Editing a minibinder against a Brevibacterium protein adenylyltransferase

The target is a protein adenylyltransferase from Brevibacterium, possibly just one domain of it.

Target sequence: MPPLTPKEQARWDSYLPYEDQRVLLNIPEITSYEAWKQAEYSHAEDQLVDIASGAIEIPATFDVDHAKAVHQALFDGFYEWAGECRQVPLSDGRIEFAPYDEIVSSLAEAGAHFKQHLEVGGDREAFIIAACEATARWNYAHPFREGNGWTMKVVLD

Starting minibinder: GRYRLPENIRDHSEVVRIAREAIDDVDSPRLKAAARAAYDIVAGSDSEDATIMAGTYLRNVIRYLNQ

This is the structural model for those sequences.
């Protein structure tokens, strides 16, 4: 990744206030990696129950607004930045994800092709390939600082 | 069907195993490329995000294989 600008560095640092630099700032103030991952998982599972039951209604637009609404629903009460797209570069060590100013267009591209296949139908192989292409676009977009897998699973399910 | 994804989406090693097997079993060149993409994701990262992303890829491929 290219060096962070001073503004990007400040945003990056604001996510990481604890001694264990793997652990993100979270509302419960959990500081150990294993406890943080377990608490995040448990919180998201509880929220998913409410999403699935219809207690939280989310319009299926398959764009950045859909992604933000799902992320907000899953992580409200756990991250103060729930529902907010990242404003920092991000990578997983193998790939650099989309520049954050391209997240909106990357998700729009993923959603448009996927939504068309849902409405029109096609042969089963074509639909499965479109779903895989939408997933690949989502992985590249990686719109949030964390919780992208959970969010994508709900949006594209 | 012959394939199941674990309900525990944090089981990276199981997702790696299933991805590898899907590559071998899929005849369609485009679906095989999808299975390889899933494998490449989890071969390069054991993060929860990577595991869930790869699992989502594989769910679609597995639904095809179980037809």

All structures and changes in binding described here are predictions, not measurements.

What happens when the binder takes Ala34Arg and Tyr64Val together? Ala34, in helix 2, rests on the target's Cys132, and Tyr64, in helix 3, lies against its Glu125 and Ile128. The pair is predicted to weaken binding, so the starting design remains the incumbent, the best so far. The mutant has no reliable placement on the target. Arginine may crowd a tight spot, or valine may leave Ile128 uncovered, but the effects cannot be separated.

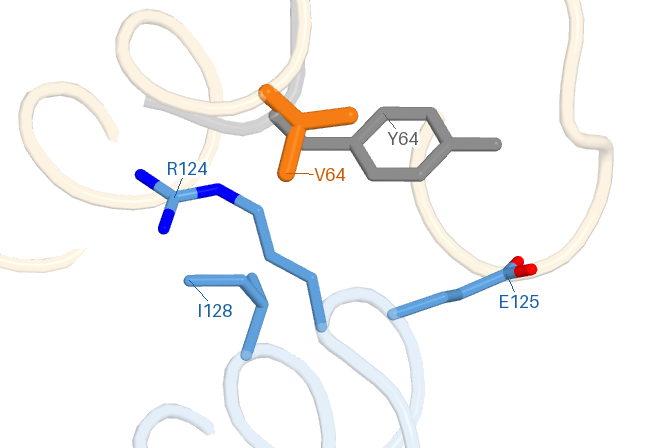
Tyr64Val near Arg124, Glu125 and Ile128, with the old side chain gray, the new one orange and target residues blue, as in all the close-ups. Only one of the repeated predictions is pictured each time, with dashes for its possible hydrogen bonds; a bond that most other predictions lack is treated as absent in the text.

How does Glu7Arg fare? Glu7 sits in a binder loop and has no lasting contact with the target. Predicted binding is essentially unchanged, and the incumbent stays. Arginine finds no partner either, which probably explains why reversing the charge matters little, although some packing elsewhere is lost.

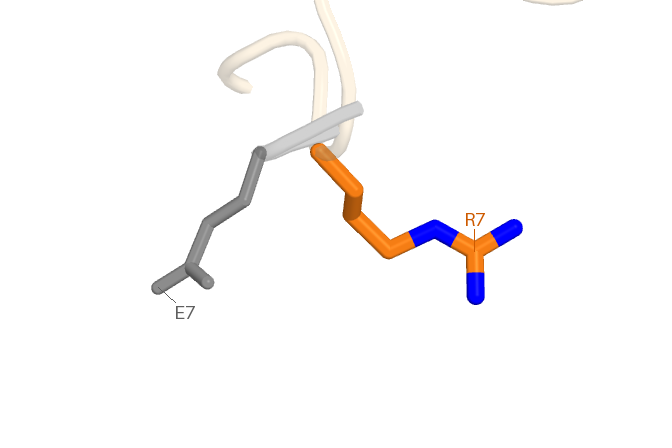
Glu7Arg, with the old binder laid onto the new pose and no target residue near enough to draw.

What does Arg30Ile do? Arg30, in helix 2, leans on the target's Ile129 and forms a salt bridge with its Glu133. The edit is predicted to weaken binding and is dropped. The mutant's position on the target is uncertain. A plausible reason is that arginine offers both a long carbon stem for Ile129 and a charge for Glu133, while isoleucine offers only a nonpolar surface.

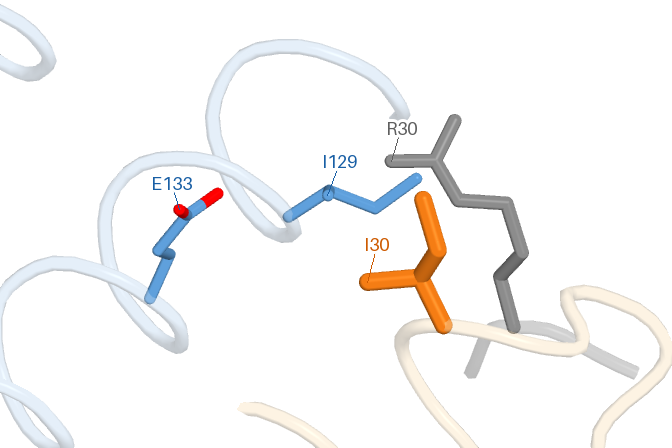
Arg30Ile beside the target's Ile129 and Glu133.

What comes of Met53Leu with Tyr64Ser? Both lie in helix 3, where Met53 nestles among the target's Asn139, Asn148, Gly149 and Met152, and Tyr64 covers its Glu125 and Ile128. Together they are predicted to weaken binding, and neither is kept. No dependable complex emerges. Branched leucine may fit poorly where flexible methionine did, and this is again a mutant without the ring at position 64, so either edit could be responsible.

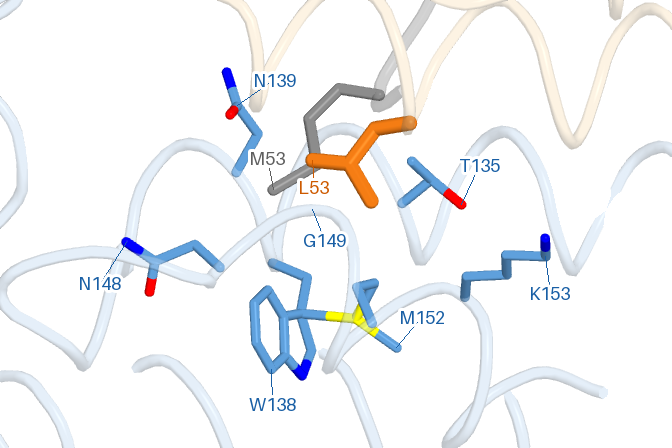
Met53Leu among target residues including Asn139, Asn148, Gly149 and Met152.

And if Met53Ala is paired with Val61His? Met53 fills the site just described, while Val61, also in helix 3, only grazes the target's Ile128 and Cys132. Weaker binding is predicted, and the incumbent stands. Again the binder cannot be placed with confidence. Alanine would leave methionine's space largely empty, though the bulkier, more polar histidine could also be at fault.

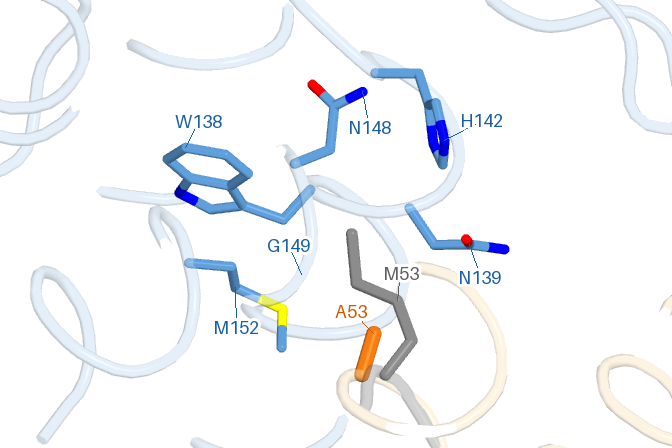
Met53Ala, laid onto the earlier design's pose, near the target's Asn139, Asn148, Gly149 and Met152.

How does the binder respond to Arg30Phe and Asp49Ser? Arg30 meets the target's Ile129 and Glu133. Asp49, in helix 3, lies near the target's like-charged Glu146 and hydrogen-bonds to its His142, its Asn148 and the backbone of Asn148 and Gly149. This mutant is predicted to weaken binding and is set aside. Its docking is unresolved. Phenylalanine, like isoleucine, cannot form a salt bridge, and serine probably cannot replace a carboxylate's network of hydrogen bonds.

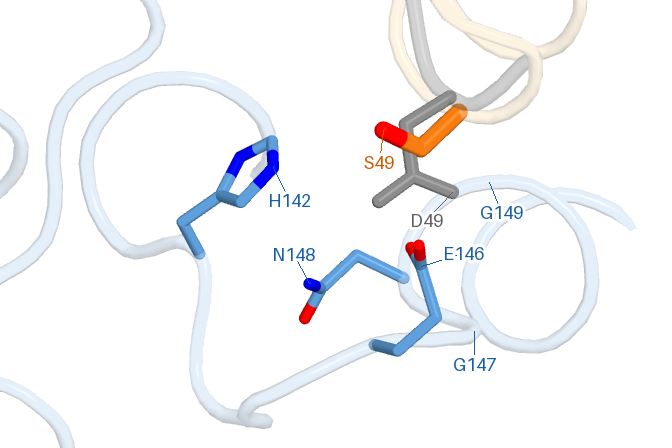
Asp49Ser, laid onto the earlier design's pose, near the target's His142, Glu146, Asn148 and Gly149.

What is the effect of Arg63Phe? Arg63, in helix 3, sits close to another positive charge, the target's Arg124. The edit leaves predicted binding about level and is not adopted. Phenylalanine only brushes Arg124, so it seems to relieve little repulsion and add little packing.

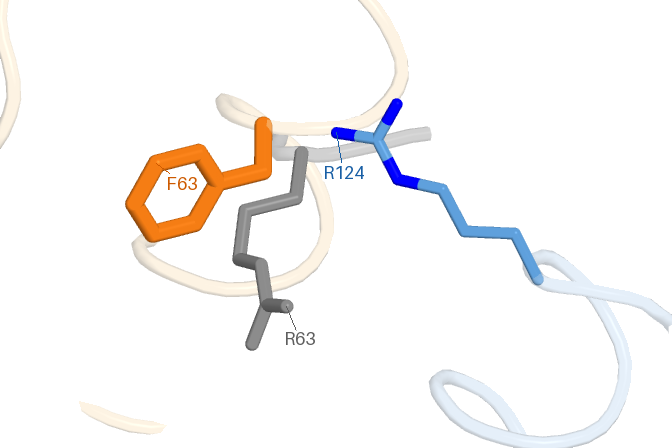
Arg63Phe next to the target's Arg124.

What follows from Glu7Asp and Glu48Asp together? Glu7 has no regular partner. Glu48, in helix 3, packs and forms a salt bridge with the target's Lys37, but also approaches its negative Glu40. The pair is predicted to strengthen binding and becomes the incumbent. Asp7 stays free, while Asp48 packs on Lys37 without the salt bridge or the close approach to Glu40. The binder's Leu31, Asp40 and Ile52 gain packing on the target's Ile129, Arg94 and Lys153, respectively. The shorter side chain at 48 may let the binder settle closer, but neither edit is tested alone.

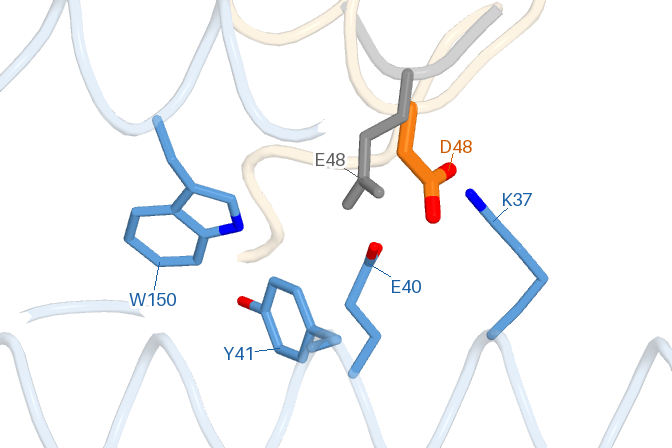
Glu48Asp with the target's Lys37, Glu40, Tyr41 and Trp150.

Where does Tyr57Val lead? In the incumbent, Tyr57 of helix 3 lies against the target's Thr135 and Ala136. The edit is predicted to strengthen binding greatly, and it is carried forward. Valine touches only Thr135. However, the binder's Ala34 and Ala38 now reach the target's Ile129 and Cys132, and its Arg10 hydrogen-bonds to the backbone of the target's Lys37, while its Asp40 stops packing on Arg94. The large ring may have been propping helix 2 away from the target.

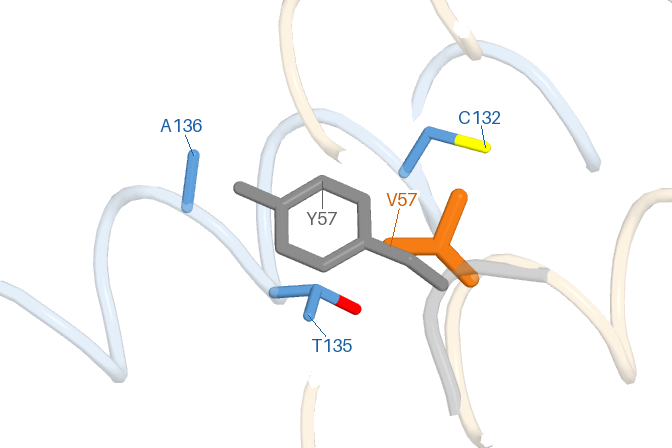
Tyr57Val facing the target's Cys132, Thr135 and Ala136.

What do Ile52Val and Arg59Val do to this design? Both are in helix 3. Ile52 packs against the target's Gly149, Trp150 and Lys153. Arg59 forms a salt bridge with its Asp157 and hydrogen-bonds to the backbone of its Lys153 and Leu156, despite the nearby lysine charge. The edits are predicted to weaken binding sharply and are discarded. Val52 no longer reaches Trp150, Val59 has no stable contact, and the binder's Ile9 loses the target's Tyr41 and Lys153. Lost packing and lost polar bonds could both contribute.

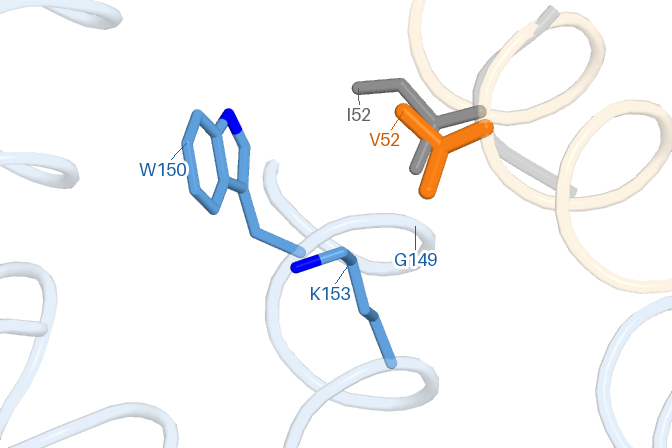
Ile52Val against the target's Gly149, Trp150 and Lys153.

How does Leu31Tyr compare? Leu31, in helix 2, contacts the target's Glu125, Ile128 and Ile129. Binding is predicted to stay much the same, so the incumbent holds. Tyrosine keeps Ile128 and trades the other partners for Cys132, while the binder's Arg63 loses a backbone hydrogen bond to the target's Arg124. This spot apparently accepts more than one large, mostly nonpolar shape.

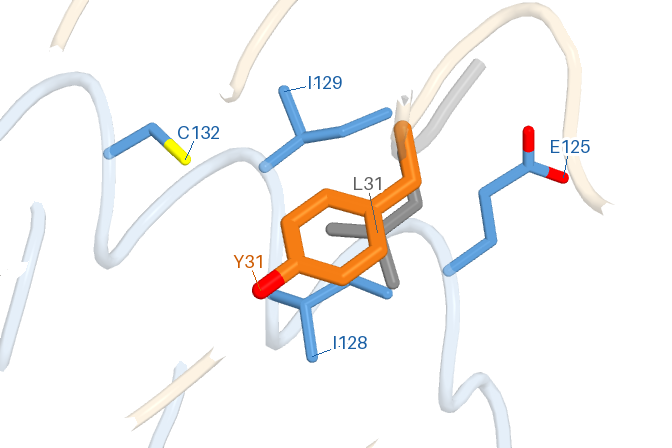
Leu31Tyr by the target's Glu125, Ile128, Ile129 and Cys132.

What about Ser28Val with Ile52Pro? Ser28, in a binder loop, hydrogen-bonds to the target's Glu125, and Ile52 sits on its Gly149, Trp150 and Lys153. The combination is predicted to weaken binding severely and is not retained. Val28 merely skims Glu125, Pro52 keeps only Gly149, and the binder's Ile9 comes away from Trp150 and Lys153. Both replacements of Ile52 give up Trp150, which suggests that its reach matters, though each comes with another edit. Proline may also strain the helix.

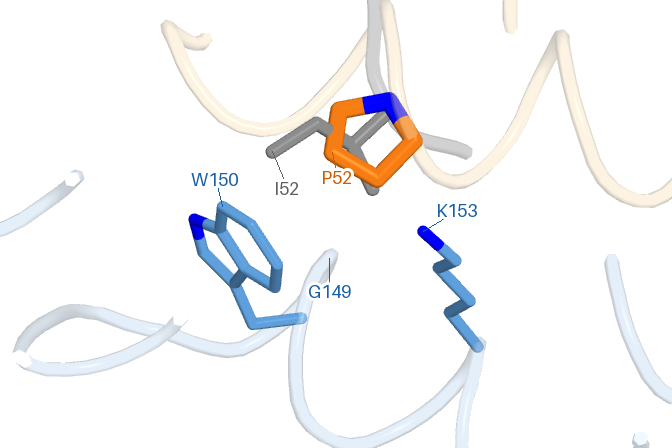
Ile52Pro near the target's Gly149, Trp150 and Lys153.

What changes with Ala38Asn? Ala38, in helix 2, rests its methyl group on the target's Cys132. The edit is predicted to weaken binding, and alanine stays. Asparagine touches both Cys132 and Ala136, but the backbone hydrogen bond from the binder's Arg63 to the target's Arg124 disappears. A larger, polar group probably sits poorly on this close, nonpolar surface.

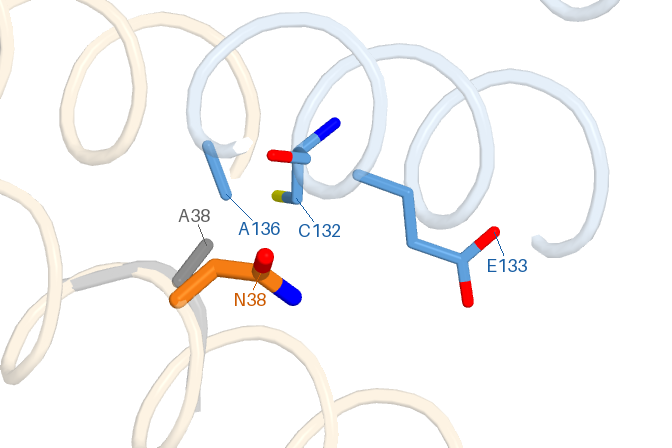
Ala38Asn beside the target's Cys132, Glu133 and Ala136.

What results from Leu31Asp and Asp49Ala? Leu31 covers the target's Glu125, Ile128 and Ile129, while Asp49 hydrogen-bonds to its His142 and the backbone of its Asn148 and Gly149. Much weaker binding is predicted, and the incumbent is unchanged. The mutant has no trustworthy bound arrangement. Aspartate would put a negative charge beside a glutamate and two isoleucines, and alanine's side chain cannot hydrogen-bond, so either could account for the loss.

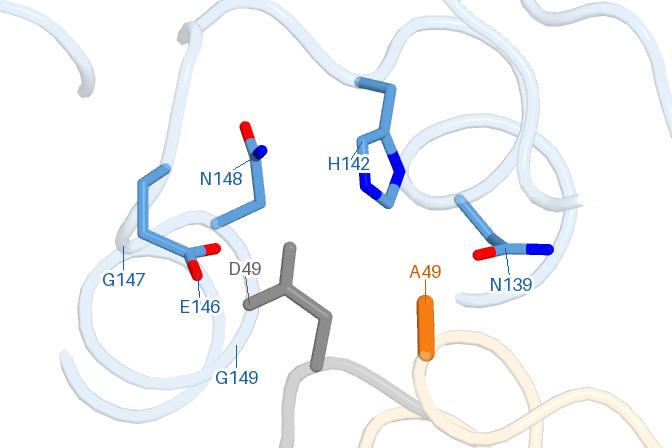
Ala replacing Asp49 (Asp49Ala) near the target's His142, Glu146, Asn148 and Gly149.

How does Ala38Leu turn out? The alanine's partner is still the target's Cys132. This edit is predicted to weaken binding and is left behind. Leucine adds the target's Thr135, and the binder's Asp49 gains packing on Gly149. Yet the binder's Ile9 loses Trp150 and Lys153, and its Arg10 loses the bond to the Lys37 backbone. Since polar and nonpolar replacements both do worse, size is the likely problem at position 38.

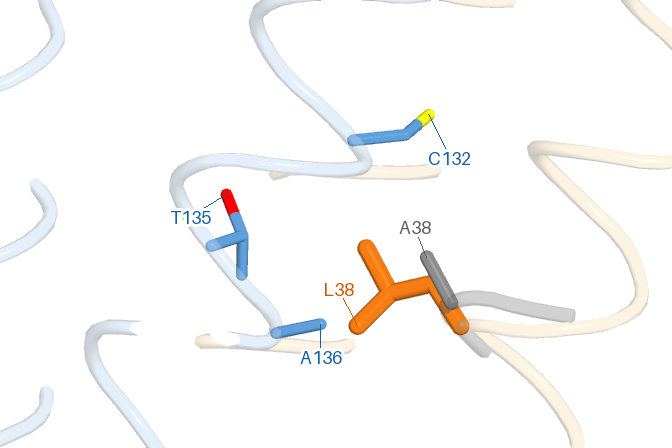
Ala38Leu with the target's Cys132, Thr135 and Ala136.

What happens with Ala34Leu and Thr56Leu? Ala34, in helix 2, now touches the target's Ile129, and Thr56, in helix 3, touches its Met152. The pair is predicted to weaken binding substantially, and the incumbent remains. Leu34 shifts to Cys132, and Leu56 adds Lys153 and Asp157. Meanwhile, the binder's Ala38 leaves Cys132, and its Arg10 and Arg63 lose hydrogen bonds to the target's Lys37 and Arg124. One or both leucines may wedge the surfaces apart.

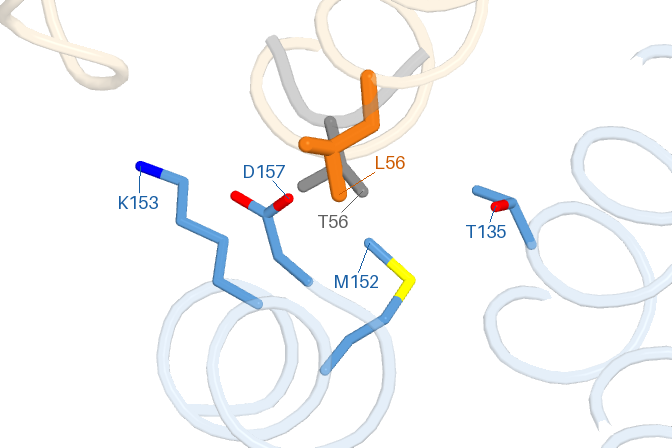
Thr56Leu among the target's Thr135, Met152, Lys153 and Asp157.

What does Leu58Ala bring? Leu58 lies in helix 3 and makes no sustained contact with the target. The edit is predicted to strengthen binding, and the mutant becomes the incumbent. Alanine does not engage the target either, though the backbone of the binder's Ile41 gains a hydrogen bond to the target's Asn139. The effect is presumably indirect, as the contacts at position 58 do not explain it.

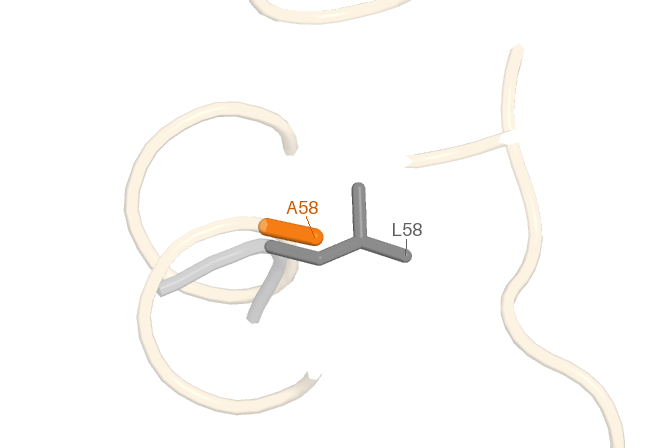
Leu58Ala, with no target residue close enough to draw.

This design is the best overall. It carries Glu7Asp, Glu48Asp, Tyr57Val and Leu58Ala, has a confidently modelled interface, and is predicted to bind far more strongly than the starting design.

Final sequence: GRYRLPDNIRDHSEVVRIAREAIDDVDSPRLKAAARAAYDIVAGSDSDDATIMAGTVARNVIRYLNQ

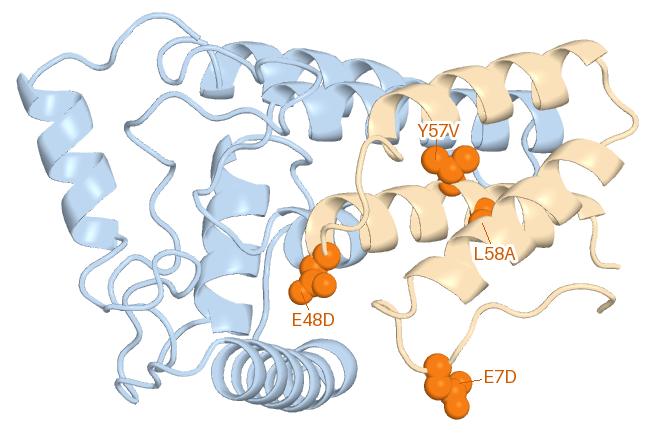
The final complex, with the target pale blue, the binder pale orange and side chains that differ from the start as orange spheres.

The predictions favor a binder whose helix 3 offers an aspartate at 49 to the target's His142, Asn148 and Gly149, a flexible methionine at 53 between its Asn139 and Met152, and an isoleucine at 52 that reaches its Trp150. These preferences are tentative, because each position changes only alongside another. The same caution applies to keeping Ser28, Thr56, Arg59 and Tyr64, and to the shorter acid at 48. In the binder's early loop, Ile9 and Arg10 add contacts around the target's Tyr41.

Along the target's helix from Glu125 to Ala136, the predictions favor arginine at binder position 30, a large, mostly nonpolar residue at 31, and compact side chains: valine at 57, alanine at 38 and probably alanine at 34. Alanine is also preferred at 58, away from the contact surface. They argue against removing polar partners and against adding bulk where the helices lie close, since a larger side chain can gain neighbors while the rest of the interface loses them.